Mutating a nanobody against a MarR family regulator from Akkermansia muciniphila

The target, a MarR family winged helix-turn-helix transcriptional regulator: MSKESVNIHVNNYCQLRDKQYAVYTEYARKHGLTTKELFILDIIYFAQDGCTQAGICERLSATKQTVSAAIKKFWKLGYLSFEESKTDRRIRLIRFTAAGKEYVERIIPLPRRRKTTPWRN

The starting binder, a 122-residue nanobody: EVQLQASGGGLVQAGGSLRLSCAASGSTDDIFAMAWYRQSPGKERELVAKSDIVGTSYADSVKGRFTISNDAAKNTVDLQMNSLKPEDTAVYYCNAEFFDDDDVEYGWSSVWGQGTQVTVSS

The site spans helical residues of the target (Lys64, Ser68, Lys72, Trp75), strand residues (Ser81, Phe82, Arg92) and loop residues (Gly78, Arg90, Ile91), so it combines an aromatic patch with plenty of positive charge. The nanobody meets it with Phe32 from CDR1, Ile53 from CDR2 and much of CDR3. Numbering is sequential along each chain and follows no antibody scheme. All structures and effects on binding here are computed, not measured.

Each candidate is made from and compared with the incumbent, the best design so far.

Candidate 1. Changing valine 104 to isoleucine and tyrosine 106 to alanine leaves the nanobody a far weaker predicted binder. In the incumbent's CDR3, Val104 hydrogen bonds through its backbone to target Lys64, while Tyr106 lies against target Arg90 and Ile91. The mutant cannot be placed reliably, so its contacts are unknown. Losing a ring that covers two target side chains is a plausible cause, but the bulkier isoleucine could also contribute.

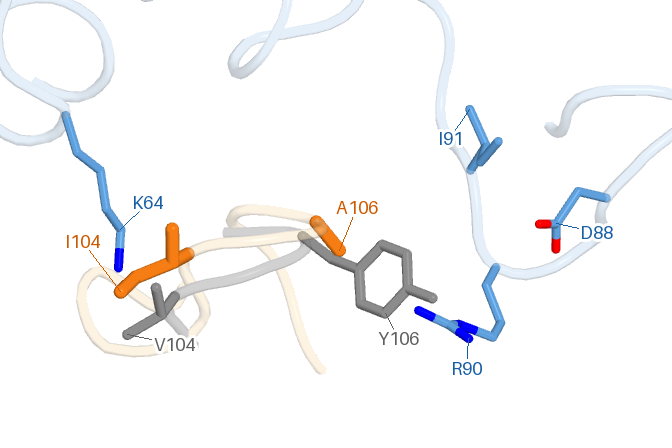
Tyrosine 106 to alanine and valine 104 to isoleucine, with old side chains gray, new ones orange, and target Lys64, Asp88, Arg90 and Ile91 blue. Throughout, dashed lines are the polar contacts of just the one model drawn; the text counts only contacts that most of the models share.

Candidate 2. In the model, changing phenylalanine 99 to valine and tyrosine 106 to glutamine appears to compromise binding severely. The binder's Phe99 normally rests against target Lys72, Trp75 and Phe82. Valine has much less reach, and glutamine lacks the broad face that tyrosine offers the target's loop. No dependable pose emerges, perhaps because CDR3 loses two aromatic contacts at once.

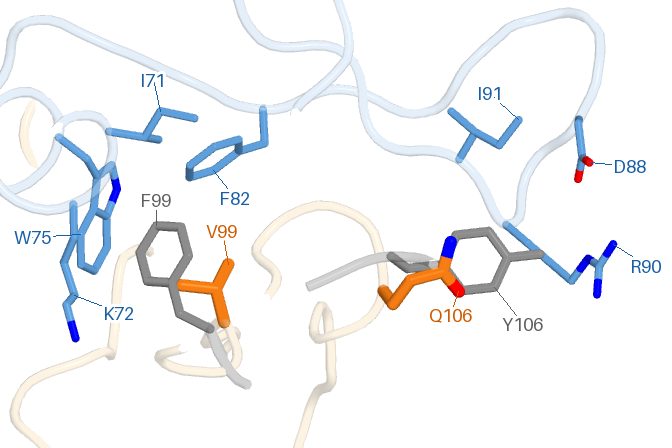
Phenylalanine 99 to valine and tyrosine 106 to glutamine, with target Lys72, Trp75, Phe82, Arg90 and Ile91.

Candidate 3. Mutating aspartate 103 to leucine and tyrosine 106 to tryptophan sharply lowers predicted affinity. Leucine cannot keep the salt bridge from the binder's Asp103 to target Arg90, and tryptophan, though aromatic, may be too large for the space beside target Arg90 and Ile91. The modelled complex is too uncertain to show whether either explanation holds.

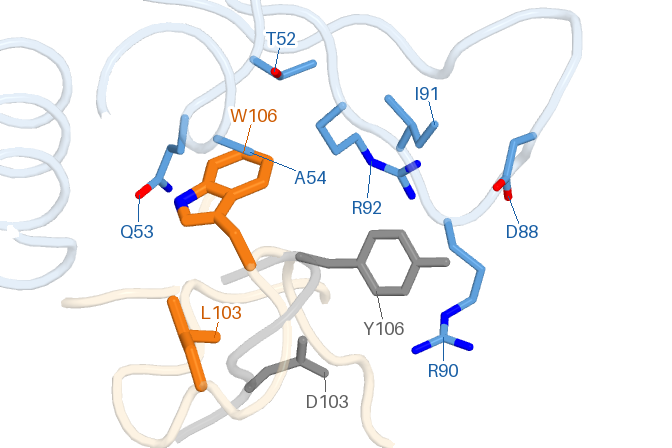
Tyrosine 106 to tryptophan and aspartate 103 to leucine, laid onto the incumbent's pose near target Asp88, Arg90, Ile91 and Arg92.

Candidate 4. Carrying phenylalanine 99 to tryptophan and tryptophan 108 to glutamate, the nanobody is expected to bind more weakly than the incumbent. Its original Trp108 lies along target Arg90 and Arg92 and hydrogen bonds to the Arg90 backbone. Glutamate complements arginine in charge but supplies neither a ring nor a hydrogen bond donor. The larger ring at binder position 99 may also crowd the aromatic patch, though there is no trustworthy pose to check.

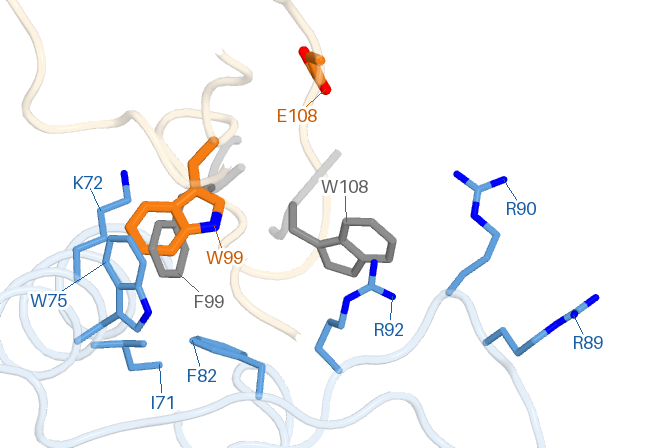
Phenylalanine 99 to tryptophan and tryptophan 108 to glutamate, with target Lys72, Trp75, Phe82, Arg90 and Arg92.

Candidate 5. If glutamate 97 were changed to tyrosine and tyrosine 106 to arginine, binding would be expected to suffer badly. The first mutation removes a CDR3 salt bridge to target Arg92, and the second puts a positive charge where a ring meets target Arg90. Repulsion and lost packing are reasonable suspects, but the mutant's placement is unresolved.

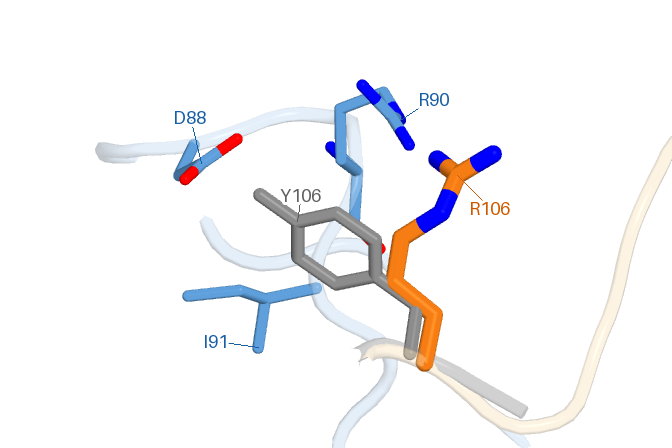
Tyrosine 106 to arginine, laid onto the incumbent's pose beside target Asp88, Arg90 and Ile91.

Candidate 6. Changing valine 104 to proline and tryptophan 108 to valine leaves a much weaker binder in the prediction. Proline restricts the backbone where the binder hydrogen bonds to target Lys64, and valine is probably too small to span target Arg90 and Arg92 as tryptophan does. Either could explain why no convincing pose is found. The starting design remains the incumbent.

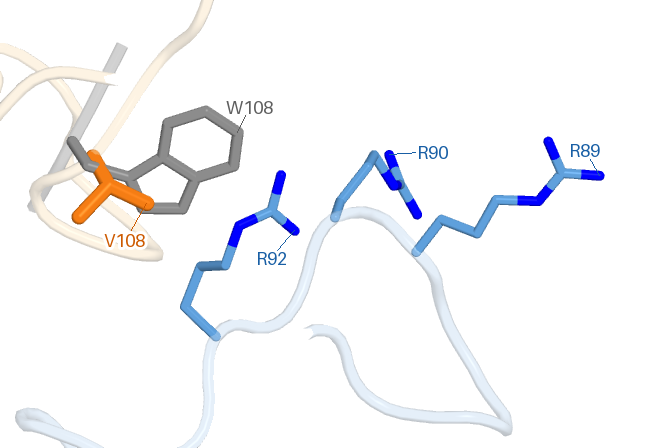
Tryptophan 108 to valine, with target Arg89, Arg90 and Arg92.

Candidate 7. By the calculation, changing valine 54 to arginine and aspartate 103 to glutamate appears to boost binding. In CDR2, Val54 only grazes target Ser81 and Thr97, whereas arginine lies against Ser81 and hydrogen bonds to the backbone of target Phe82. In CDR3, Glu103 gives up the salt bridge to target Arg90 and just brushes target Lys64, while the binder's Tyr106 gains a hydrogen bond to that Arg90. Reaching the strand may outweigh the lost salt bridge, although neither mutation is tested alone. Both are carried forward.

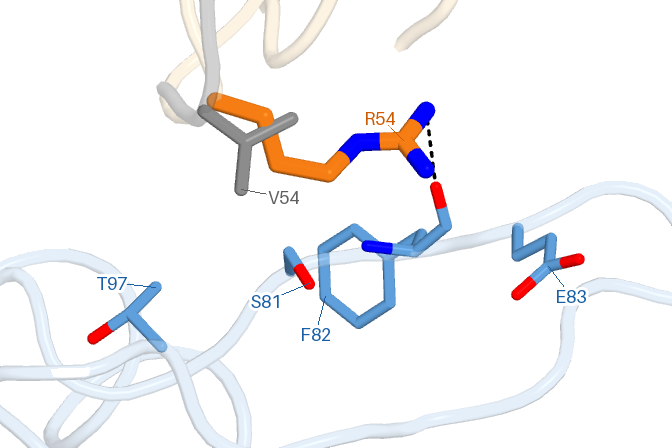
Valine 54 to arginine, with target Ser81, Phe82, Glu83 and Thr97.

Candidate 8. Mutating isoleucine 53 to arginine greatly raises the binder's predicted affinity. Isoleucine at this CDR2 position contacts target Gly78 and Ser81. Arginine instead hydrogen bonds to the backbones of target Trp75 and Leu80 and fits against target Trp75, Ser81 and Thr97. Its length and multiple donors probably let it reach carbonyls that an isoleucine side chain cannot bond with. Elsewhere, the binder's Arg54 gains contact with target Glu83 and its Glu105 pairs with target Lys64. Against that, its Lys50 comes close to the like-charged target Arg92, and its Asp101 and Tyr106 lose their hydrogen bonds to target Ser68 and Arg90, respectively. This becomes the incumbent.

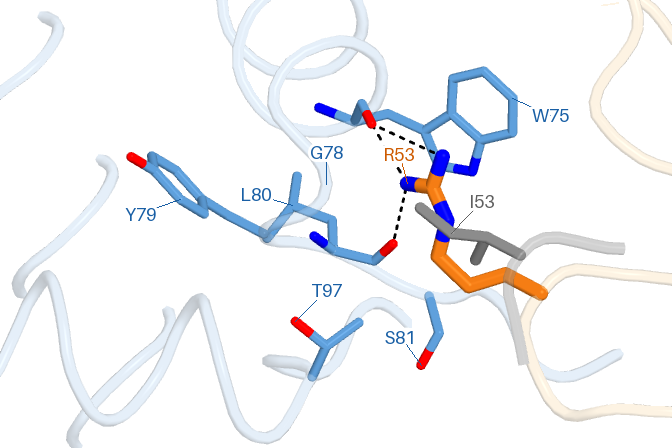
Isoleucine 53 to arginine, with target Trp75, Gly78, Leu80, Ser81 and Thr97.

Candidate 9. Carrying glutamate 97 to lysine and glycine 107 to serine, the nanobody is predicted to be a stronger binder than the incumbent. Lys97 loses the salt bridge to target Arg92 and finds no lasting partner on the target. Ser107 hydrogen bonds to Gln53 in a target helix, which glycine hardly reaches. The binder's Phe32 now contacts target Arg92, and its Tyr106 gains a backbone hydrogen bond to that same residue. Its Lys50 is no longer close to that arginine, while its Glu105 loses the salt bridge to target Lys64. The gain may come from the serine's bond, the rearrangement around the arginine, or both. The new incumbent keeps both mutations.

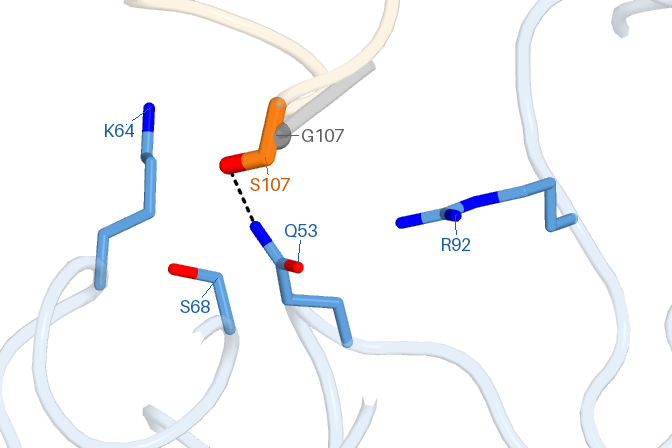
Glycine 107 to serine, with target Gln53, Lys64, Ser68 and Arg92.

Candidate 10. If phenylalanine 99 were changed to leucine, predicted binding would be heavily compromised. Leucine still touches target Lys72, Trp75 and Phe82, but the nanobody shifts. Its Phe32 loses target Arg92, and its Tyr106 loses both the packing against target Arg90 and the backbone bond to Arg92. This suggests that the flat phenyl ring helps position the rest of the interface.

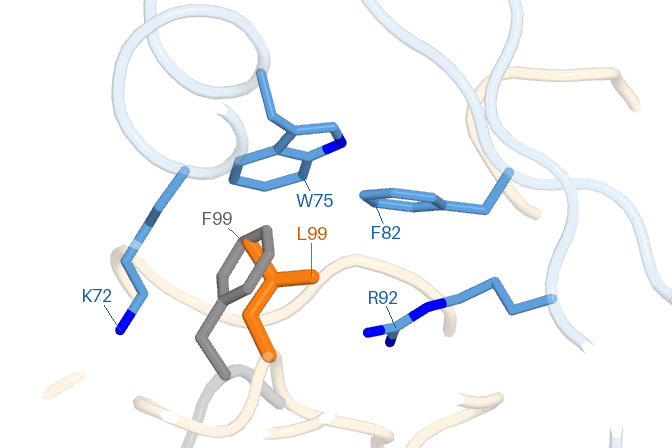
Phenylalanine 99 to leucine, with target Lys72, Trp75, Phe82 and Arg92.

Candidate 11. Changing valine 104 to threonine leaves the nanobody a far weaker binder as modelled. The two side chains are nearly the same shape, and the incumbent's hydrogen bond to target Lys64 uses backbone, which threonine could offer too. Yet the mutant has no reliable pose. The contacts do not explain this result.

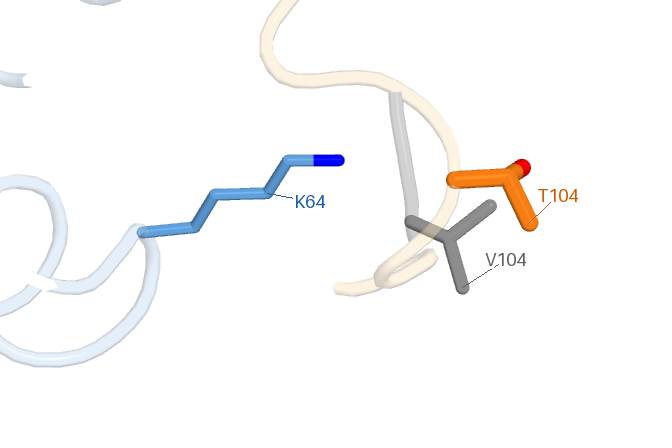
Valine 104 to threonine, with target Lys64.

Candidate 12. In the prediction, tryptophan 108 to lysine appears to damage binding severely. It removes the ring that covers target Arg90 and Arg92 and bonds to the Arg90 backbone, and the binding geometry becomes uncertain. Charge repulsion may add to the cost, but glutamate and valine here also occur in weaker candidates, so the missing indole is the simplest shared explanation.

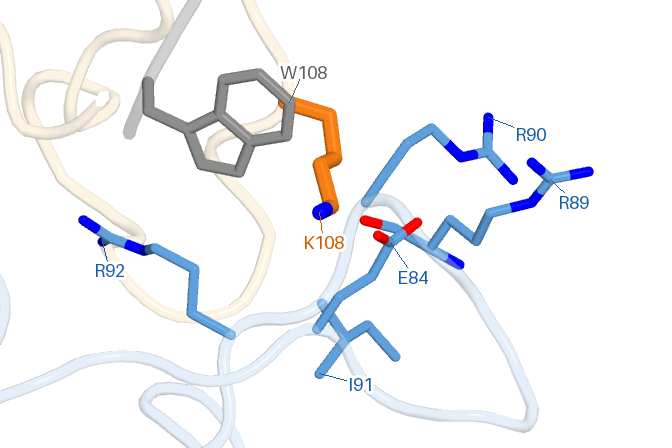
Tryptophan 108 to lysine, laid onto the incumbent's pose near target Glu84, Arg89, Arg90 and Arg92.

Candidate 13. Mutating arginine 53 to serine and tyrosine 106 to phenylalanine greatly lowers computed affinity. Serine is probably too short to bridge the backbones of target Trp75 and Leu80. Phenylalanine keeps the ring but lacks the hydroxyl, the likely source of the incumbent's hydrogen bond from Tyr106 to target Asp88. With two mutations and no settled pose, the hydroxyl's own value remains unknown.

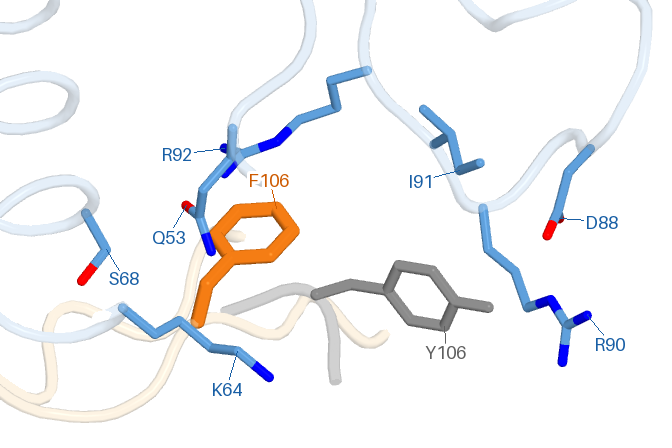
Tyrosine 106 to phenylalanine, laid onto the incumbent's pose near target Asp88, Arg90, Ile91 and Arg92.

Candidate 14. Carrying valine 104 to proline and tyrosine 106 to asparagine, the nanobody is expected to be far weaker than the incumbent. Pro104 loses the hydrogen bond to target Lys64 and only skims it. Asn106 gives up tyrosine's hold on target Asp88, Arg90, Ile91 and Arg92, making only glancing contact with target Gln53 and Arg92. The binder's unchanged Trp108 also loses its bond and packing with target Arg90, suggesting that these CDR3 residues support one another.

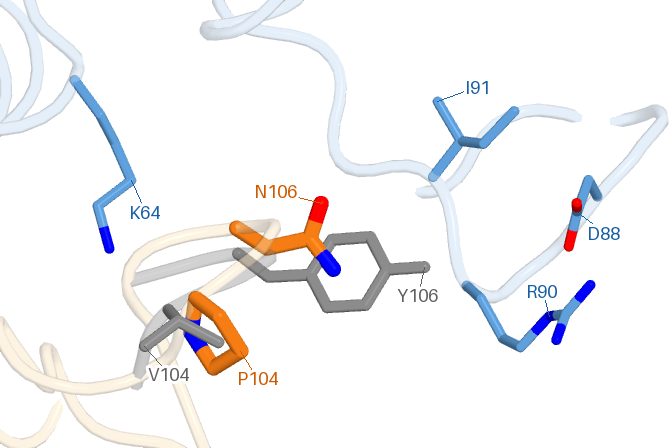
Tyrosine 106 to asparagine and valine 104 to proline, with target Lys64, Asp88, Arg90 and Ile91.

Candidate 15. If phenylalanine 99 were changed to methionine, binding would be predicted to fall steeply. Methionine is hydrophobic but flexible, and it offers target Lys72, Trp75 and Phe82 no flat face. The mutant cannot be positioned with confidence. Taken with the other substitutions here, this points to a preference for phenylalanine's particular size and shape.

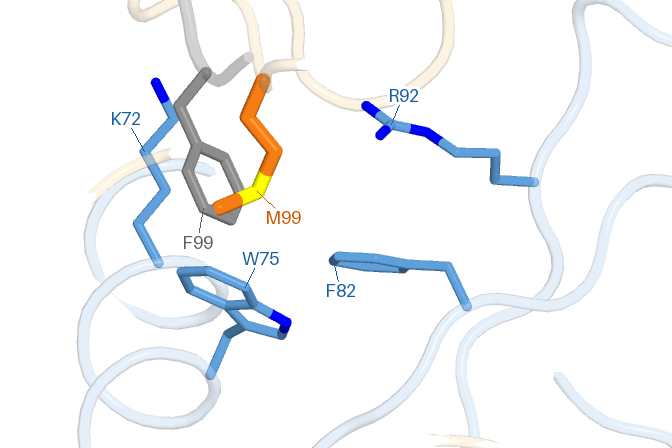
Phenylalanine 99 to methionine, with target Lys72, Trp75, Phe82 and Arg92.

The best design overall is candidate 9, which has a confidently modelled interface and is predicted to bind far better than the start. It carries isoleucine 53 to arginine, valine 54 to arginine, glutamate 97 to lysine, aspartate 103 to glutamate and glycine 107 to serine.

Its sequence: EVQLQASGGGLVQAGGSLRLSCAASGSTDDIFAMAWYRQSPGKERELVAKSDRRGTSYADSVKGRFTISNDAAKNTVDLQMNSLKPEDTAVYYCNAKFFDDDEVEYSWSSVWGQGTQVTVSS

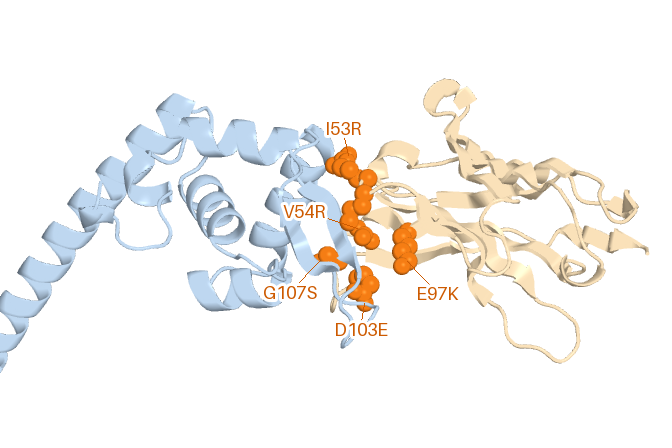
The whole final complex, with the target pale blue, the binder pale orange and the side chains that differ from the start as orange spheres.

So what does this target want? The predictions favor two groups of aromatic residues on the binder. Phe32 and Phe99 cover target Trp75 and Phe82, while Tyr106 and Trp108 combine packing with hydrogen bonds around target Arg90 and Arg92. Single mutations support keeping Phe99, Trp108 and also Val104, whose backbone bonds to target Lys64. The evidence for Tyr106 is consistent but comes entirely from paired mutations.

Around that core, the predictions favor polar side chains that reach a specific partner. The clearest case is the binder's Arg53, bonding to target backbone, with Arg54 and Ser107 each supported as part of a pair. The binder's Asp30 forms salt bridges with target Lys72 and Lys76, and its Asp101 with Lys72, though neither is tested. Overall charge is a poor guide, since the best design adds positive residues against an already basic site. Avoid trading the aromatic rings for aliphatic or charged side chains, and do not assume that a larger ring or a conservative swap in CDR3 is safe.